The target is an HNH nuclease domain-containing protein, possibly a single domain of it.

Target sequence: MASTEEDVAYFKRLFRYEGGTLIRKVTTSSRALAGDSVGCENNAGYLQVSVKSKPLYVHRIIWEMHNGPIPEGMEIDHINQVRTDNRIENLRLVSHQGNLKKPIDEQWQY

Starting nanobody, numbered sequentially: QVQLVESGGGLVQAGGSLRLSCTASGYTDGINYMAWYRQAPGKERELVAAILSGGDAAYADSVKGRFTISRDNTKNTVSLQMDSLKPEDTAVYYCNANVIRRALRRSENFWGQGTQVTVSS

Predicted starting complex, target first:
Amino acid sequence: MASTEEDVAYFKRLFRYEGGTLIRKVTTSSRALAGDSVGCENNAGYLQVSVKSKPLYVHRIIWEMHNGPIPEGMEIDHINQVRTDNRIENLRLVSHQGNLKKPIDEQWQY
Amino acid sequence: QVQLVESGGGLVQAGGSLRLSCTASGYTDGINYMAWYRQAPGKERELVAAILSGGDAAYADSVKGRFTISRDNTKNTVSLQMDSLKPEDTAVYYCNANVIRRALRRSENFWGQGTQVTVSS
């Protein structure tokens, strides 16, 4: 489900952004220590982190920390198609249909 | 390389309307989307509305149903129609162009100078 403004504020309390990664600002458990880098790769190759017991995508958190909540019906795509390269300049807003429909090379002709 | 010029800000009473305009010039190839962001005093900049090159529009929940983003036939000018304005909408509004640099496989963001919108009660 879409993040709220409150969710994004919470992400900013938990994490700081550093060159495509999230670094924990606070300790929340024995396995989530301040100073740790964030994210485990899932079966689809995306980095995920558990926040309030929900699995969230690191690239979505990064984008939202820079831009506010992702609007309904939109997704965040990796421009170079490397799913673990979460640098903000490698992330773009796309419609859900656009993200599923075309590789980045076909979309380049706008 | 992309220059963005906003216009249309001002002072308006609550319930009123304003229309912001943003014109892109320079090297405009590769624009992925154009958007409006806003920044209120003491707050961080937030996305208000975006229009993708394919024509799909997206809105922040706080403005949905009240604001409409549109692009003219040349795709160089983007407008934000702001209806039913509230004091909470008071902010500097910035035009943004997100440009994909194909050779570098990354995006760049270009920003206008900002235009003040003030909504009085």

Nothing here is measured: structures and binding effects alike are computational predictions.

Problem: The binder's R106, in CDR3, rests against target E89. Where does changing R to L at position 106 put predicted binding relative to the starting design, our first reference?

Solution: Ahead, so this mutant becomes the reference. L106 touches target E89 and N90, and binder L52 gains contact with target S95. A compact, nonpolar side chain may suit this spot better than a long, charged one.

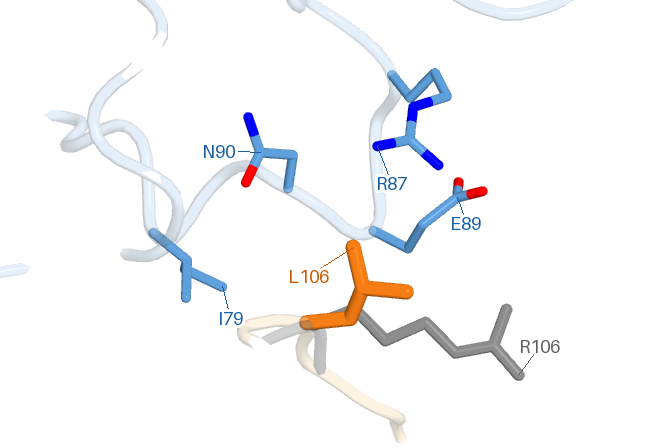
R to L at position 106, with the old side chain gray, the new one orange, and target I79, R87, E89 and N90 blue. These views use one predicted model apiece and draw its polar contacts as dashes; the description keeps to bonds found in a majority of the models.

Problem: Binder R105, also in CDR3, lies against target N80. Does R to Q at position 105 gain or lose predicted affinity?

Solution: Neither, and the reference stays. Q105 still touches N80, suggesting that this contact needs no positive charge. Binder N32 gains a hydrogen bond to target R92, while binder L47 loses its backbone bond to target N67.

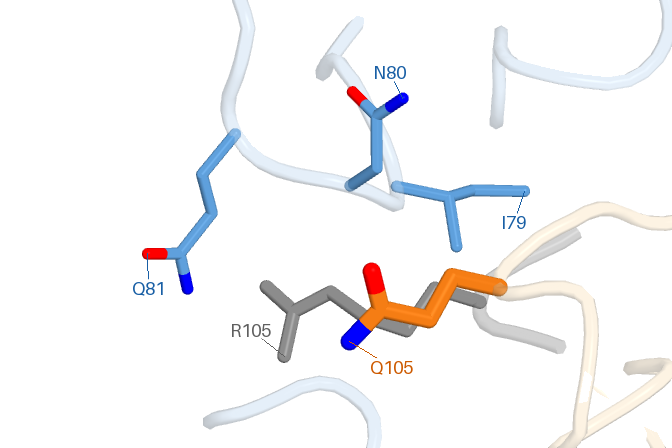
R to Q at position 105, with target I79, N80 and Q81.

Problem: Binder L106 contacts target E89 and N90. Is L to I at position 106 predicted to damage the interface?

Solution: No, binding likely holds, and leucine stays. Isoleucine keeps E89 but misses N90, so nonpolar character probably matters more than that extra contact.

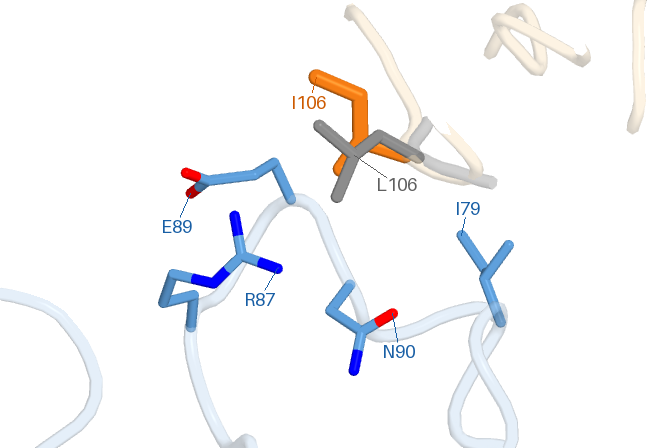
L to I at position 106, with target I79, R87, E89 and N90.

Problem: Binder D29, in CDR1, grazes target Q107 and Y110. With D to N at position 29, is the binder expected to hold on more firmly?

Solution: No, about as firmly as before, so the change is dropped. N29 only brushes target W108, and charge seems unimportant at so marginal a contact.

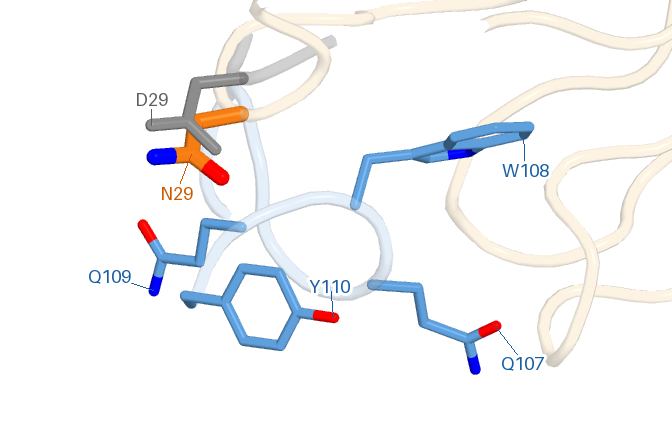
D to N at position 29, with target Q107 through Y110.

Problem: Binder S107, in CDR3, pairs backbone to backbone with target E89 and also hydrogen-bonds to that backbone through its side chain. In which direction does S to H at position 107 push predicted binding?

Solution: Sharply downward, and serine stays. The mutant has no reliable modelled placement on the target. A bulky ring probably cannot fit where the small hydroxyl reaches the target's backbone.

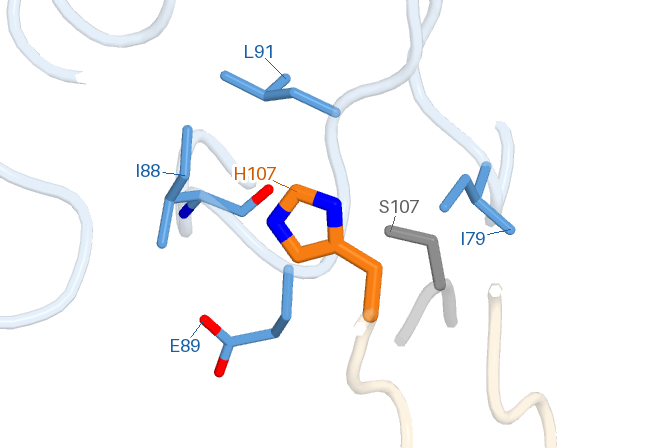
S to H at position 107, with target I79, I88, E89 and L91.

Problem: Binder G54, in CDR2, makes no lasting target contact. Where does G to N at position 54 stand in predicted binding?

Solution: Level with the reference, which is kept. N54 skims target S95 and E106, apparently too lightly to matter.

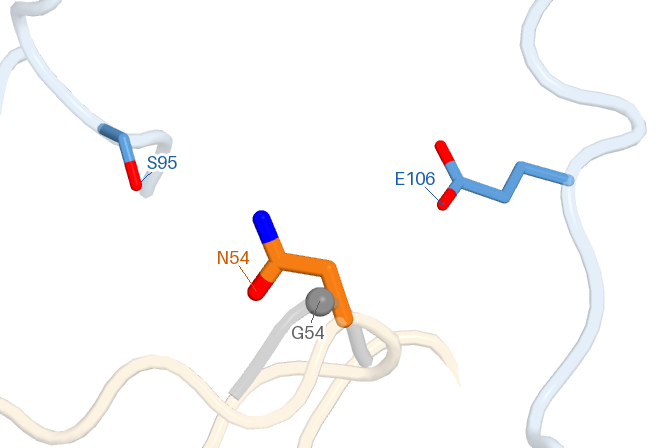
G to N at position 54, with target S95 and E106.

Problem: Binder N32, in CDR1, only just reaches target R92 and L93. Does N to H at position 32 gain or lose predicted affinity?

Solution: It gains, giving a new reference. H32 packs against R92 and hydrogen-bonds to the backbone of L93. Its ring likely suits this target strand by offering a flat surface and a polar nitrogen together.

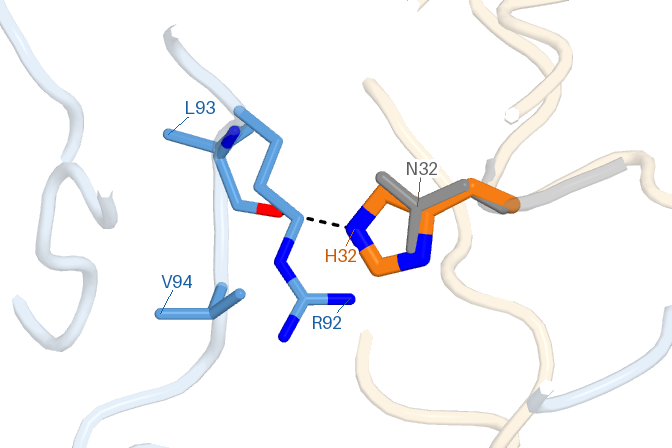
N to H at position 32, with target R92, L93 and V94.

Problem: Binder M34, in CDR1, contacts target W108, and binder A58, in CDR2, sits against target P71 and M74. Are M to L at position 34 and A to M at position 58 together predicted to damage the interface?

Solution: Yes, binding likely suffers badly, and both changes are discarded. No dependable bound arrangement emerges. Methionine may crowd the alanine's site, or leucine may fit poorly beside W108, but neither change can be singled out.

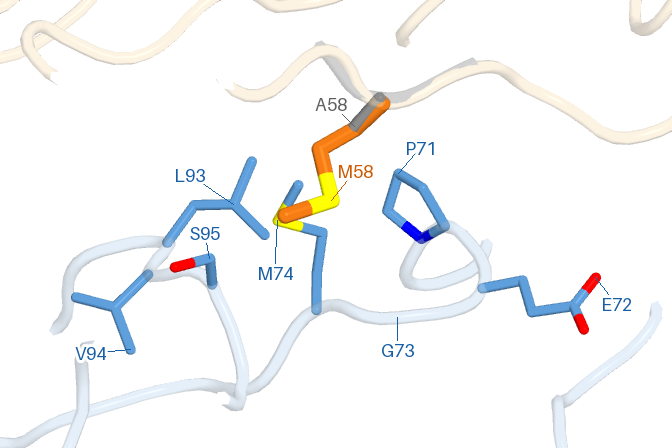
A to M at position 58, laid onto the earlier design's pose, with target P71 through M74 and L93 through S95.

Problem: Binder T28, in CDR1, brushes target W108, and binder R105 touches target N80. With T to M at position 28 and R to Y at position 105, is a firmer hold expected?

Solution: Yes, and both changes enter the reference. M28 meets target Y110, and Y105 covers target I79 as well as N80. Binder I100 gains target R92, while binder L106 loses target N90. Added nonpolar contact may help, though this mutant cannot apportion the credit.

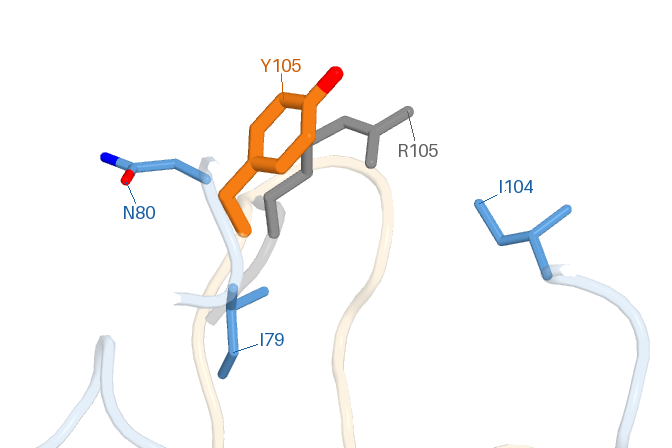
R to Y at position 105, with target I79, N80 and I104.

Problem: Binder A103, in CDR3, has no consistent partner on the target. Which way does A to R at position 103 push predicted binding?

Solution: Nowhere, so alanine stays. Arginine finds no partner either. Binder I31 gains a backbone hydrogen bond with target W108, and binder D61 no longer sits near like-charged target E72, with no evident net benefit.

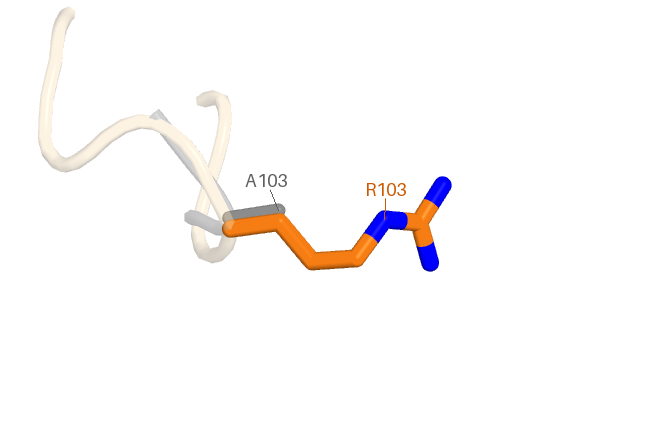
A to R at position 103, with no target residue near enough to draw.

Problem: Binder A57, in CDR2, lightly touches target M74. Where does A to K at position 57 stand in predicted binding?

Solution: Ahead of the reference, which it replaces. K57 touches M74 just as lightly, so its own contacts do not explain the gain. A salt bridge appears elsewhere, between binder K43 and target E5, but its role is uncertain.

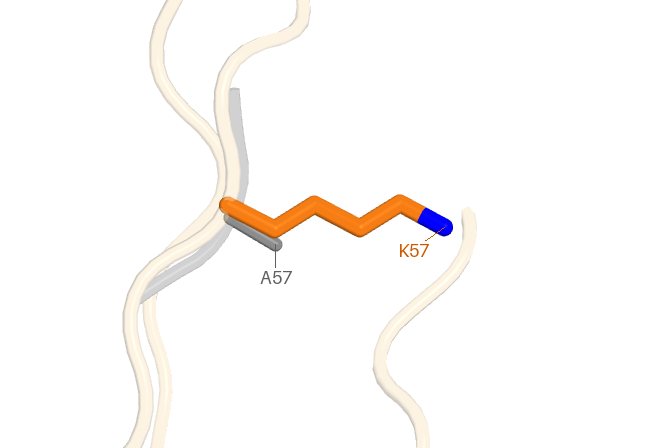
A to K at position 57, with no target residue near enough to draw.

Problem: Binder G30, in CDR1, has no stable contact with the target. Does G to V at position 30 gain or lose predicted affinity?

Solution: It loses heavily, and glycine stays. Binder V30 and I100 both reach target I104, and binder N76 hydrogen-bonds to target Y110. However, I100 leaves target R92 and the K43 salt bridge disappears. The loop may need glycine's flexibility or small size.

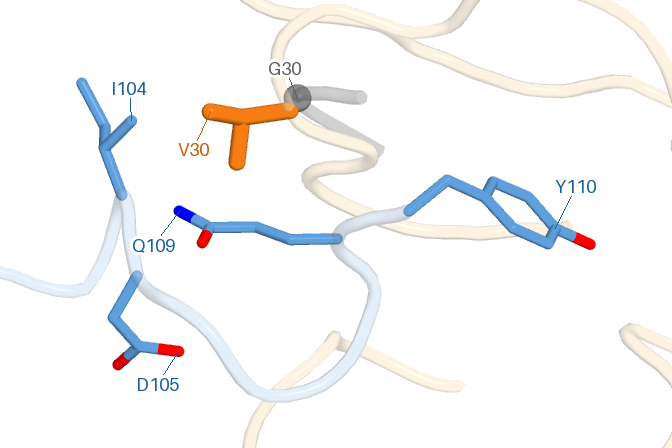
G to V at position 30, with target I104, D105, Q109 and Y110.

Problem: Binder S53, in CDR2, lies against target W108. Is S to W at position 53 predicted to damage the interface?

Solution: No, binding likely holds, though the reference is unchanged. W53 contacts W108 and binder L52 picks up target S95, but binder M34, R71 and V78 all lose W108. The large ring seems to trade one set of contacts for another.

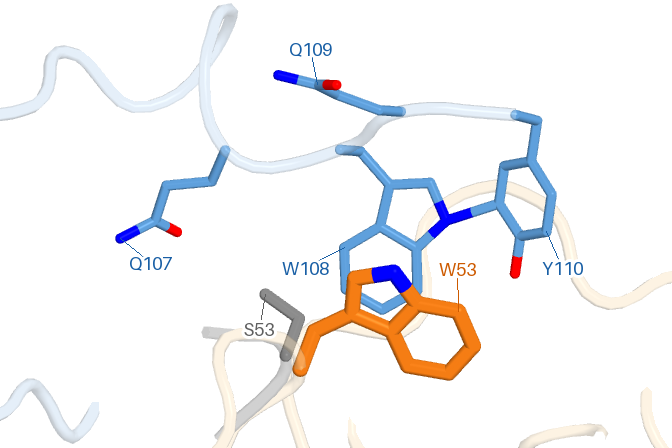
S to W at position 53, with target Q107 through Y110.

Problem: Binder G30 still has no regular target partner. With G to K at position 30, is the binder expected to hold on more firmly?

Solution: No, less firmly, so the change is dropped. K30 merely grazes target Q109, and binder K43 loses its salt bridge to target E5. Two very different side chains both costing predicted affinity suggests a need for glycine itself.

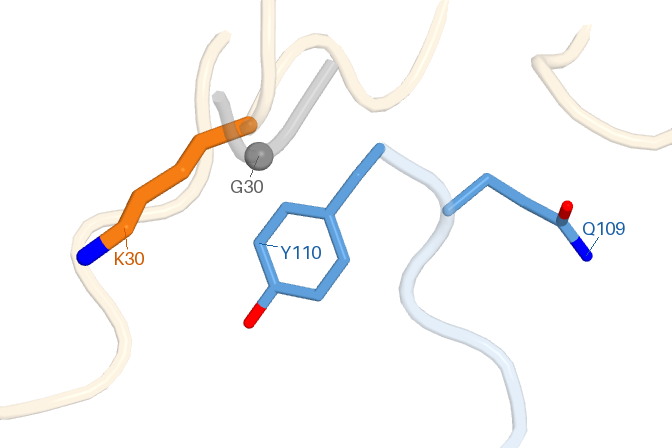
G to K at position 30, with target Q109 and Y110.

Problem: Binder S107 hydrogen-bonds to the backbone of target E89. In which direction does S to Y at position 107 push predicted binding?

Solution: Steeply downward, and serine is kept. As with histidine, the binder finds no convincing position on the target. Tyrosine has a hydroxyl too, but its ring is probably too large for such a close approach.

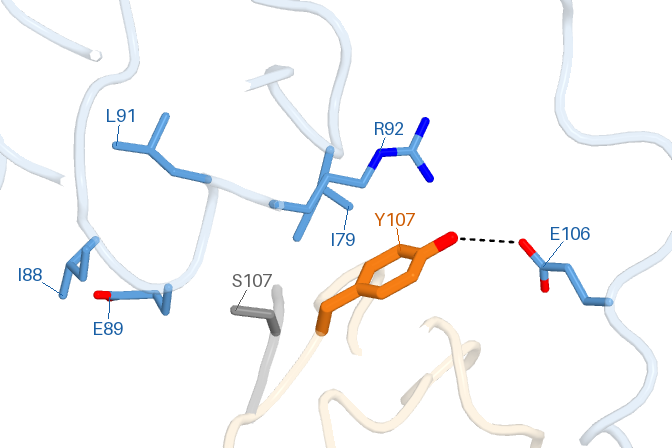
S to Y at position 107, with target I79, I88, E89, L91, R92 and E106.

Problem: Binder Y105 covers target I79 and N80. Where does Y to R at position 105 stand in predicted binding?

Solution: Level with the reference, so tyrosine stays. R105 keeps only N80, and binder K43 again loses target E5, so neither lost contact looks essential. This hints that the earlier paired gain owes more to M28, although that change is never tested alone.

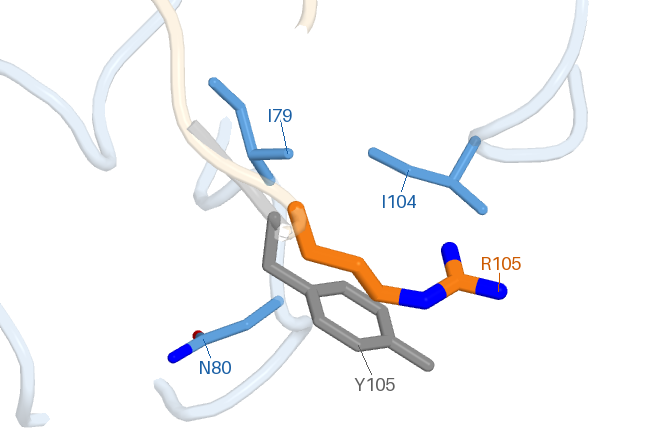
Y to R at position 105, with target I79, N80 and I104.

The best design carries M28, H32, K57, Y105 and L106, and its predicted binding is far better than that of the start.

Final sequence: QVQLVESGGGLVQAGGSLRLSCTASGYMDGIHYMAWYRQAPGKERELVAAILSGGDKAYADSVKGRFTISRDNTKNTVSLQMDSLKPEDTAVYYCNANVIRRALYLSENFWGQGTQVTVSS

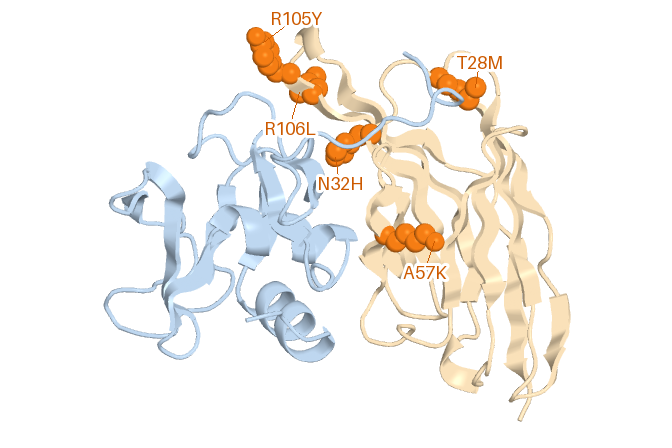
The final complex, with the target pale blue, the binder pale orange and the changed side chains as orange spheres.

The predictions favor a binder that grips the target's backbone, with a small serine at 107 bonding to target E89 and histidine at 32 engaging target R92 and L93. They favor leucine or isoleucine at binder position 106, while 105 accepts arginine, glutamine or tyrosine. Lysine at 57 is preferred for unclear reasons, and methionine at 28 is plausibly useful.

In the modelled interface, binder Y37 and L47 also hydrogen-bond to target N67, and binder D56 to target S95. Binder A58 fits against target P71 and M74, while binder I31, M34, S53, R71 and V78 surround target W108. The predictions argue against large rings at binder position 107, replacing glycine at 30, and combining leucine at 34 with methionine at 58.